Antibody edits at a helix-and-loop surface of a NUDIX hydrolase

A phenylalanine on a helix, flanked by arginines and glutamates, marked this site on a NUDIX hydrolase domain-containing protein from Sinorhizobium. Beside it lay loops bearing a tryptophan and several leucines. The binder was an antibody Fv, numbered here sequentially along each chain. Every structure and binding effect described was computed, not measured.

Target: MSPDAQKVLIYATWRGSLLVFDEPDFPEIELQVPGGTIEPGESPEGAARREFFEETGLTLPDTATQFATRDFRYGKGDREICHRRHYFHVALEGEQRQT

Starting antibody: VH: DVQLQESGPSLVKPSQTLSLTCSVTGDSVSKHTWSWIRKFPGNRLEYMGYVSPPGITYYNPSLKSRISITRDTSKNQYYLDLNSVTTEDTATYYCANQPFGYWGQGTLVTVSA VL: DIVLTQSPATLSVTPGNSVSLSCRASQSIDTLLHWYQQKSHESPRLLIKYASRRESGIPSRFSGSGSGTDFTLSINSVETEDFGMYFCQQVYRYPITFGGGTKLEIK

Predicted complex (target, then binder):
């Protein structure tokens, strides 16, 4: 089965809190985790690293693990779209430092 | 319209602490990941570390416990402290956002007796 | 640490000609490689991010390609303002590392 697109989603936690951000073009939409489309030539892990860096400014730690892959199907017009989603989790291990 | 500017001493004696300030305008220090990078004589670049919006820090293991990166959101500044410097720490020091679209002009710091 | 090896160390070119600069990573970094230009007495300028995505405001004569371990920055029809140092940078894992640079100079 070949999906129409493959996506990564990264669930990063720090001190038990989930790292999320707003969708800037649709402010009424709920908070989202870092993620995006796997590009040609990328592995799911590589795409996760790229999307995480692009959206947070942080590199994805080597301790990050993929914990699920799920096909998400929905209708668009008169055809069905299939997105394969790769889910990653990582606990971030920094400390806040302020003056 | 984001601008970064390094400031601090241009000469530091061996064994002392090198302390630099990055002043940020056009954006908030509390909203992004901010880093320090240095360039040695001979054009070798070294990533030193970052501080991020939740206050998470990272320090290059090559610098071990000598480095500290902190921020002051009320002044919109972040800082580099590098302890126990030697002549090998002579470099041009840059502040930058991460993912590195904006860089300061750089400040040359010479470590000499 | 991930080592980035840039070649050649120096590249002499007549304006109007095209050049390619190489960056080789010591392990796969997927596409997580950036390219910078640095002219004398200036800070680095981001040209290409994620191997092939040109930064806003960068002329179209600059392009990047590659994935895994082998990456190329191409400059089509070099202009006089293009002379200076070029660095690659991996953002795959910490510590973030840079290549040793390629000097682009007038022939």
């Amino acid at each position: 089965m070949s999906p129409d697109a493959q996506k990564v989603l990264i669930y990063a936690t720090w001190r038990g809190s989930l790292l999320v951000f707003d969708e800037p073009d649709f402010p009424e939409i709920e908070l989202q985790v870092p993620g995006g489309t796997i590009e040609p030539g990328e592995s799911p892990e590589g795409a996760a690293r790229r999307e995480f860096f692009e959206e947070t400014g942080l590199t994805l730690p080597d301790t990050a693990t993929q914990f699920a892959t799920r096909d998400f199907r929905y209708g668009k017009g008169d055809r069905e779209i299939c997105h394969r989603r790769h889910y990653f989790h990582v606990a971030l291990e920094g400390e806040q430092r302020q003056t | 319209d984001v601008q970064l500017q390094e400031s601090g001493p241009s000469l530091v004696k061996p064994s002392q602490t090198l302390s630099l300030t990055c002043s940020v305008t056009g954006d908030s220090v509390s909203k992004h990941t901010w880093s320090w990078i240095r360039k040695f004589p001979g054009n070798r670049l070294e990533y030193m570390g970052y501080v991020s919006p939740p206050g998470i820090t990272y320090y290059n293991p090559s610098l071990k416990s000598r480095i500290s990166i902190t921020r002051d959101t009320s002044k919109n500044q972040y800082y580099l402290d590098l302890n126990s410097v030697t002549t090998e720490d002579t470099a041009t020091y840059y502040c930058a956002n991460q993912p590195f679209g904006y860089w300061g002009q750089g400040t040359l710091v010479t470590v000499s007796a | 640490d991930i080592v980035l090896t840039q070649s050649p160390a120096t590249l002499s070119v007549t304006p109007g000609n095209s050049v390619s600069l190489s960056c080789r990573a010591s392990q796969s970094i997927d596409t997580l490689l950036h390219w910078y230009q640095q002219k004398s007495h200036e800070s680095p300028r981001l040209l290409i991010k994620y191997a092939s995505r040109r930064e806003s405001g960068i002329p179209s004569r600059f392009s990047g390609s590659g994935s895994g371990t082998d990456f190329t920055l191409s400059i089509n029809s070099v202009e006089t303002e293009d002379f200076g140092m070029y660095f690659c940078q991996q953002v795959y894992r910490y510590p973030i590392t840079f290549g040793g640079g390629t000097k682009l100079e007038i022939k």

At the outset, both CDR3 loops gathered around target Phe53, heavy-chain CDR2 reached target Trp14 and Leu58, and the light chain covered the helix at Arg49 and Arg50. Each mutant was made from, and compared with, the best design so far, the incumbent.

Changing heavy-chain serine 52 to threonine was flat for computed binding. Both side chains only grazed target Leu58, so the added methyl apparently found little to do. Serine stayed.

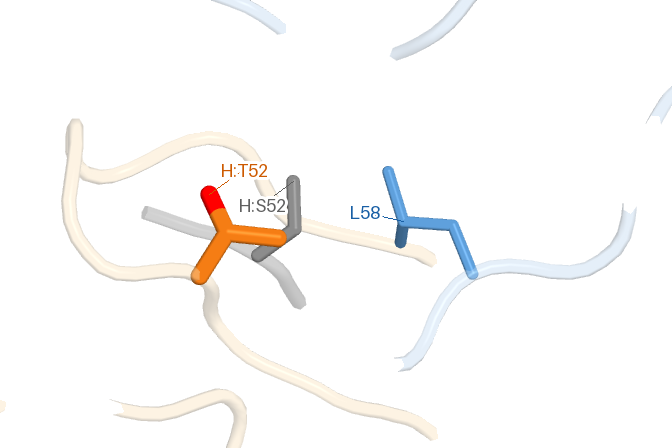
Heavy-chain serine 52 to threonine near target Leu58, with the old side chain gray, the new one orange and target residues blue. The close-ups each come from a single predicted structure, whose polar contacts are dashed; only those that persist from model to model count as bonds in the text.

The light-chain valine 91 to methionine mutant came out behind the incumbent in predicted affinity. Valine in CDR3 had rested against target Phe53, and with methionine the complex could not be modelled reliably. The longer side chain may have crowded the ring.

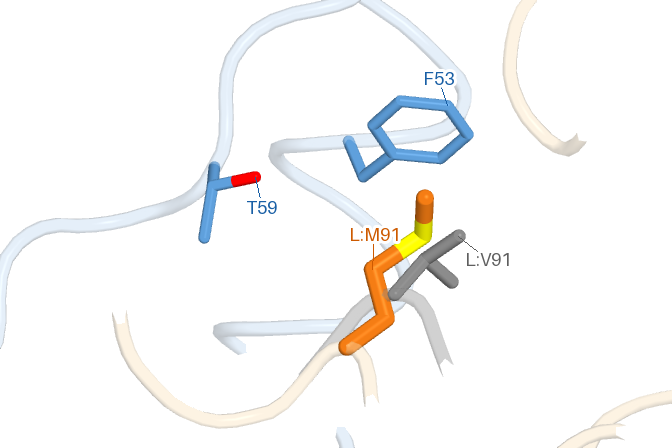
Light-chain valine 91 to methionine, with target Phe53 and Thr59.

With heavy-chain proline 53 changed to phenylalanine, modelled engagement improved. Proline had made no consistent contact from CDR2, whereas the aromatic ring reached target Leu19, plausibly burying more nonpolar surface. This mutant became the incumbent.

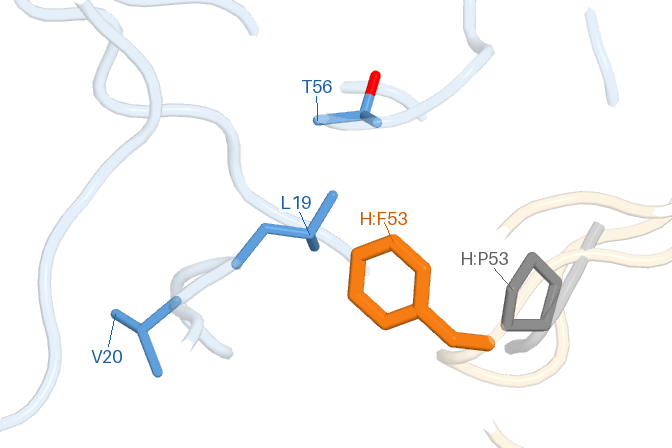
Heavy-chain proline 53 to phenylalanine, with target Leu19, Val20 and Thr56.

Heavy-chain threonine 33 to tryptophan was predicted to be severely detrimental. This CDR1 threonine had hydrogen-bonded to the backbone of target Thr56 and lain against Gly57. The mutant gave no trustworthy arrangement, and an indole probably could not fit so near the target's main chain.

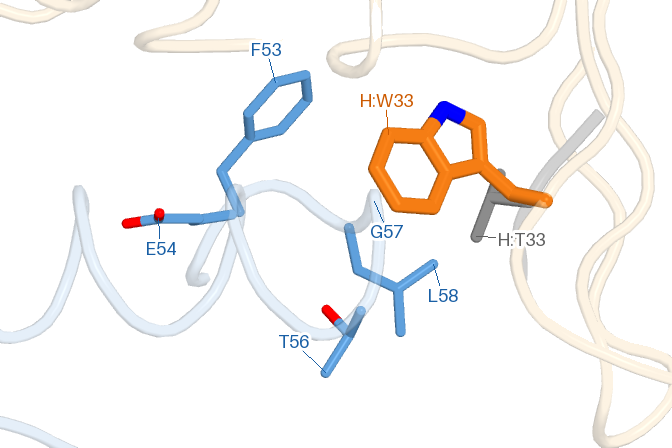
Heavy-chain threonine 33 to tryptophan beside target Phe53, Thr56 and Gly57.

Pairing heavy-chain serine 52 to alanine with heavy-chain proline 54 to methionine left computed binding about level. Alanine still brushed target Leu58, and methionine took over proline's contact with Trp14, essentially a like-for-like exchange. Neither edit was kept.

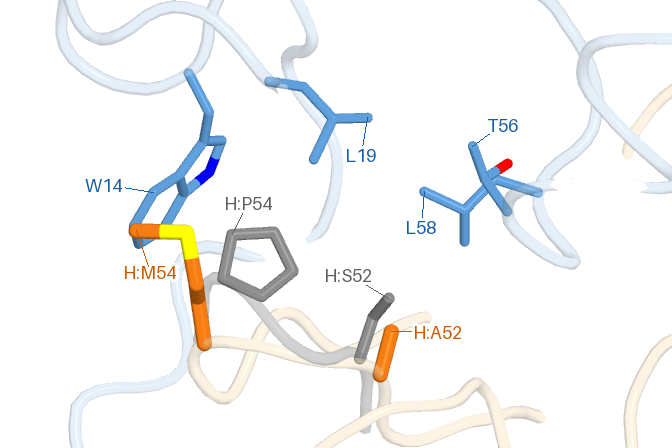
Heavy-chain serine 52 to alanine and proline 54 to methionine, with target Trp14, Leu19, Thr56 and Leu58.

The heavy-chain isoleucine 56 to methionine mutant came out ahead in predicted affinity. Isoleucine had leaned on target Trp14; methionine kept that contact and also reached Leu58, Leu92 and Gly94. Its flexible, unbranched chain seemed to settle further into this hydrophobic patch. Alongside it, heavy-chain Gly55 and Thr57 gained hydrogen bonds to the backbone of target Arg97 and Glu95, respectively. Methionine was carried forward.

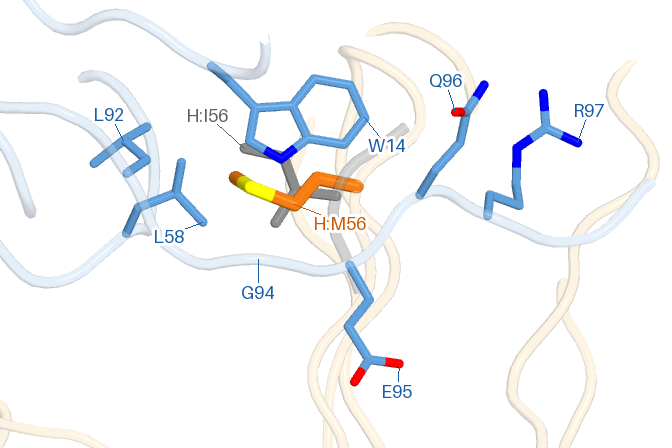
Heavy-chain isoleucine 56 to methionine among target Trp14, Leu58, Leu92 and Gly94.

Changing heavy-chain threonine 33 to glycine sharply reduced modelled engagement. The hydrogen bond to target Thr56 and the packing on Gly57 vanished, leaving only a glancing contact. Taken with the tryptophan result, this suggested a position needing a small side chain able to hydrogen-bond.

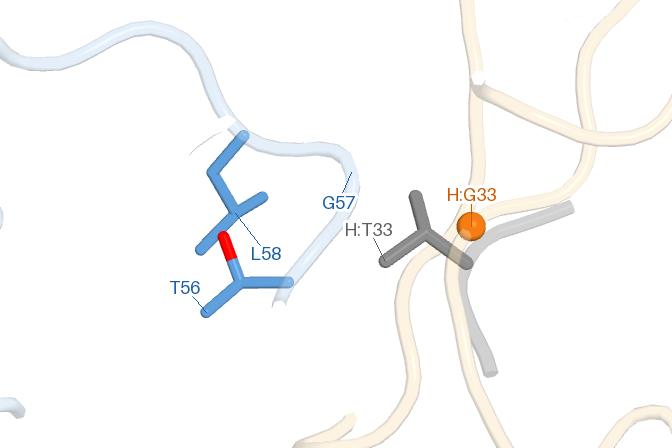
Heavy-chain threonine 33 to glycine, with target Thr56, Gly57 and Leu58.

Heavy-chain methionine 56 to isoleucine, together with light-chain arginine 93 to leucine, was expected to harm binding greatly. Isoleucine retained target Trp14 and Leu92 but lost Leu58 and Gly94. In light-chain CDR3, a salt bridge to target Asp62 gave way to leucine lying against the carboxylate. Reversing the earlier gain presumably hurt, but the arginine's share was not isolated.

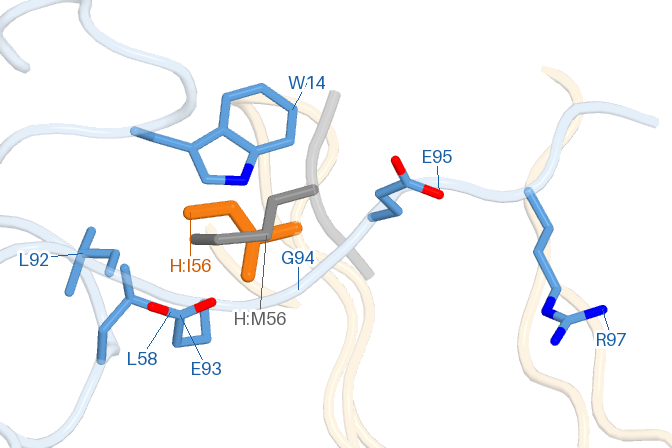
Heavy-chain methionine 56 to isoleucine, with target Trp14, Leu58, Leu92 and Gly94.

Heavy-chain methionine 56 to tyrosine was strongly negative for computed binding. The ring met target Trp14 and Arg97 but left both leucines, and the neighbouring backbone bonds shifted from Glu95 and Arg97 toward Gln98. Like branched isoleucine, a rigid ring seemed less able than methionine to follow this surface.

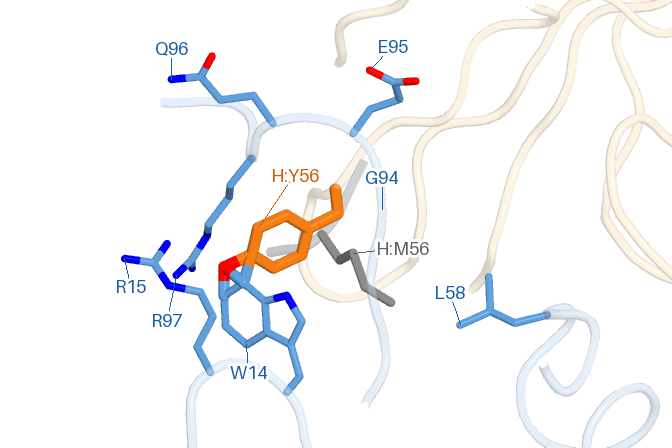
Heavy-chain methionine 56 to tyrosine, with target Trp14, Leu58 and Arg97.

The mutant combining heavy-chain proline 99 to leucine and light-chain tyrosine 50 to aspartate fell far behind in predicted affinity. Both original residues had touched target Phe53, and the tyrosine also lay on Arg50 and hydrogen-bonded to the side chain and backbone of Glu54. No dependable model emerged, and this mutant alone could not apportion the loss.

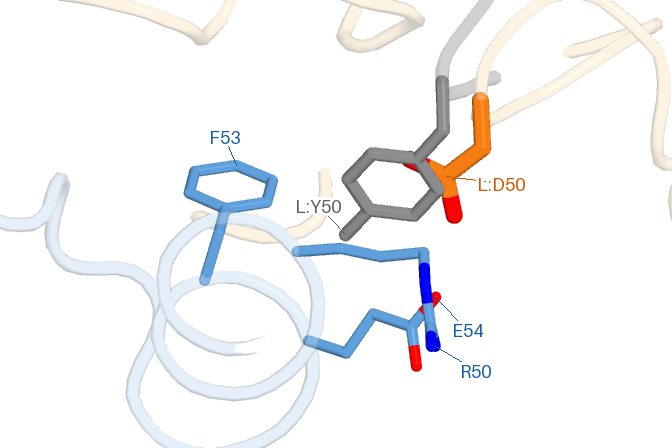
Light-chain tyrosine 50 to aspartate, with target Arg50, Phe53 and Glu54.

With heavy-chain glycine 55 changed to leucine, modelled engagement dropped. Glycine had formed a backbone-to-backbone hydrogen bond with target Arg97, which leucine merely skimmed. Glycine permits backbone angles that other residues resist, and the CDR2 turn may have relied on that.

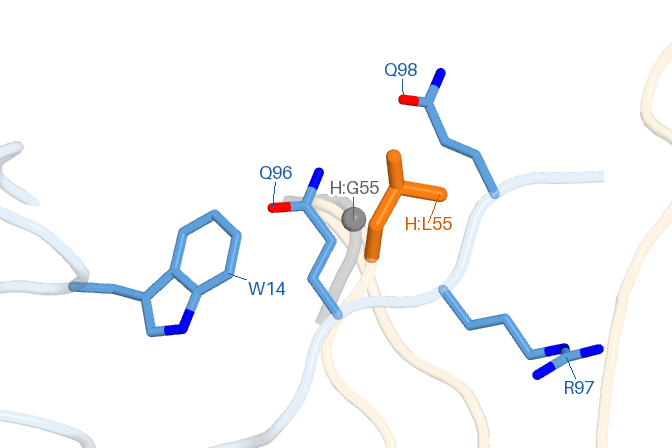
Heavy-chain glycine 55 to leucine, with target Trp14, Gln96, Arg97 and Gln98.

Heavy-chain valine 51 to asparagine was predicted to be detrimental. Valine had packed against target Arg97, while asparagine held no lasting contact. Heavy-chain Gly55 also lost its bond to Arg97, and Met56 its contact with target Leu58, suggesting that the valine helped position the whole loop.

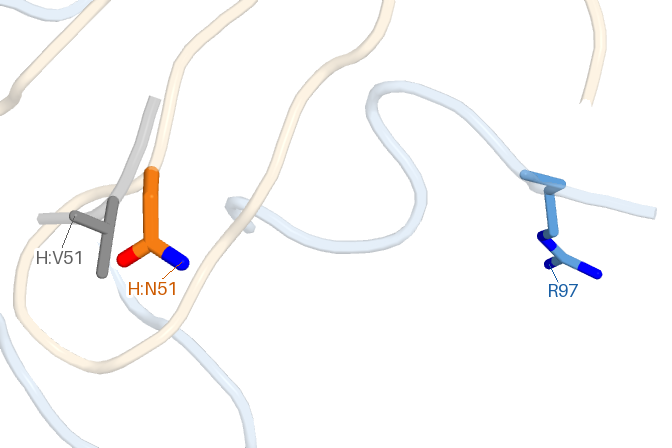
Heavy-chain valine 51 to asparagine beside target Arg97.

On its own, light-chain tyrosine 50 to aspartate was negative for computed binding. Aspartate still touched target Arg50 from CDR2, but gave up Phe53 and the hydrogen bonds, and set its negative charge near Glu54. The drop was smaller than in the double mutant, implying that heavy-chain proline 99 to leucine had added a cost there.

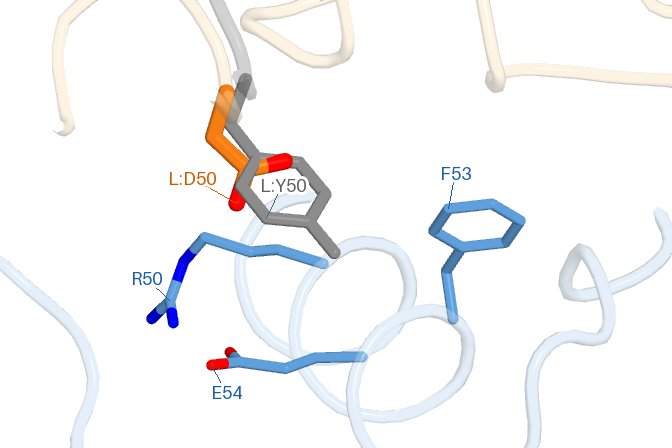
Light-chain tyrosine 50 to aspartate, with target Arg50, Phe53 and Glu54.

The heavy-chain serine 52 to tyrosine mutant trailed the incumbent in predicted affinity. Where serine had hardly met the target, tyrosine packed on Leu19, Thr56 and Leu58, but heavy-chain Phe53 lost its own contacts with Leu19 and Thr56. The rings apparently competed for one space, a problem that threonine and alanine would not have posed.

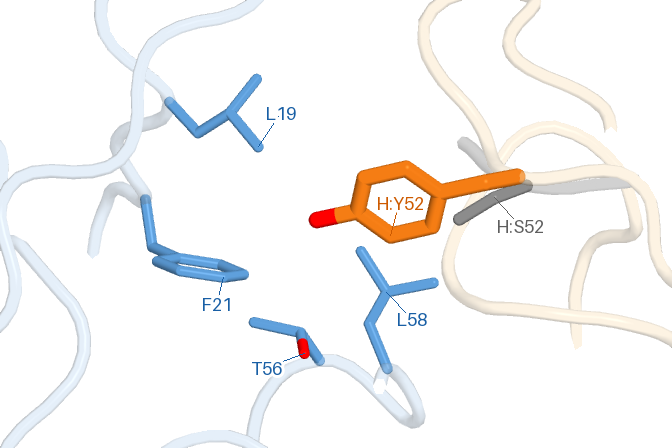
Heavy-chain serine 52 to tyrosine, with target Leu19, Phe21, Thr56 and Leu58.

Changing light-chain tyrosine 50 to leucine reduced modelled engagement. Leucine stayed against target Arg50 and Glu54 but neither reached Phe53 nor hydrogen-bonded. Since an uncharged replacement also lost ground, tyrosine's ring and hydroxyl probably mattered in themselves.

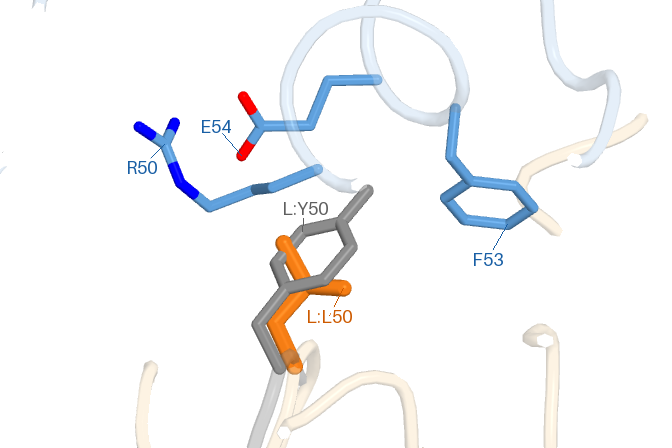
Light-chain tyrosine 50 to leucine, with target Arg50, Phe53 and Glu54.

Heavy-chain threonine 57 to alanine with light-chain arginine 53 to asparagine was predicted to be neutral. Alanine lost the side-chain hydrogen bond to target Glu95 but kept the main-chain one and the packing on Arg97. Asparagine withdrew from target Arg50, removing both a contact and a like-charge pairing. Losses and gains may have cancelled, and the incumbent stood.

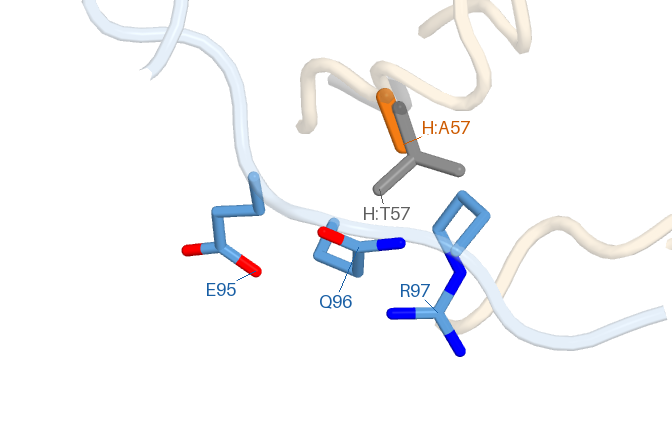
Heavy-chain threonine 57 to alanine, with target Glu95, Gln96 and Arg97.

Light-chain aspartate 30 to glutamate with light-chain tyrosine 94 to aspartate was positive for computed binding. In CDR1, glutamate traded a salt bridge with target Arg49 for a hydrogen bond to Ser43 and sat near the like-charged Glu45, hardly an obvious gain. In CDR3, tyrosine had packed on target Thr59 and bonded to its backbone; aspartate kept the packing and engaged Thr59 through both its own backbone and its side chain. Light-chain Ile96 also came against Thr59. Both edits entered the incumbent.

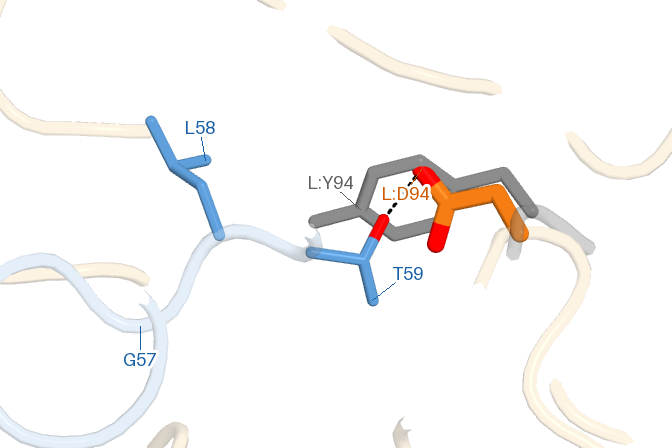
Light-chain tyrosine 94 to aspartate, with target Gly57, Leu58 and Thr59.

The light-chain glutamate 30 to asparagine mutant came out even in predicted affinity. Asparagine shed both the bond to target Ser43 and the proximity to Glu45, resting on Gly46 instead. That tolerance hinted that light-chain Asp94 had supplied the preceding gain, though it was never tested alone. Glutamate stayed.

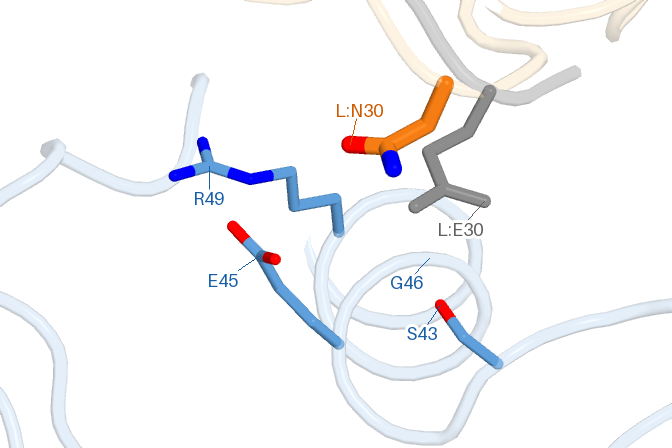
Light-chain glutamate 30 to asparagine, with target Ser43, Glu45, Gly46 and Arg49.

The best design overall carried heavy-chain Phe53 and Met56 with light-chain Glu30 and Asp94. It was predicted to bind far better than the starting antibody, with a confidently modelled interface.

Best antibody: VH: DVQLQESGPSLVKPSQTLSLTCSVTGDSVSKHTWSWIRKFPGNRLEYMGYVSFPGMTYYNPSLKSRISITRDTSKNQYYLDLNSVTTEDTATYYCANQPFGYWGQGTLVTVSA VL: DIVLTQSPATLSVTPGNSVSLSCRASQSIETLLHWYQQKSHESPRLLIKYASRRESGIPSRFSGSGSGTDFTLSINSVETEDFGMYFCQQVYRDPITFGGGTKLEIK

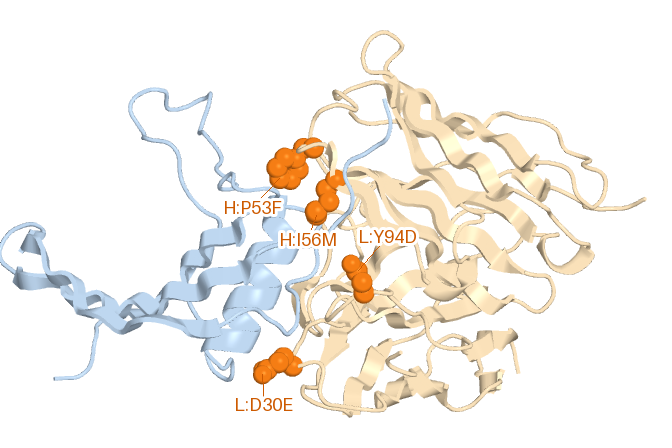
The whole final complex, with the target pale blue, the antibody pale orange and side chains differing from the start as orange spheres.

Around target Phe53, the predictions favored compact heavy-chain Pro99 and light-chain Val91, with light-chain Tyr50 adding a ring and hydrogen bonds to target Glu54. The target backbone at Thr56 and Gly57 preferred a small hydroxyl-bearing partner, heavy-chain Thr33. On the hydrophobic loops, they favored an aromatic at heavy-chain 53 for target Leu19 and Phe21, and flexible methionine at heavy-chain 56 for target Trp14, Leu58 and Leu92, with heavy-chain Val51 and Gly55 lying along target Arg97. Less certainly, they favored aspartate at light-chain 94 for target Thr59 and arginine at light-chain 93 for target Asp62, while light-chain 30 accepted either an acid or an amide.

They disfavored added bulk at heavy-chain 33 and 55 or light-chain 91, a ring at heavy-chain 52 or 56, a polar replacement at heavy-chain 51, and stripping heavy-chain Thr33 or light-chain Tyr50 of their hydrogen bonds. Extra packing was favored where it reached unused nonpolar surface without displacing a neighbour.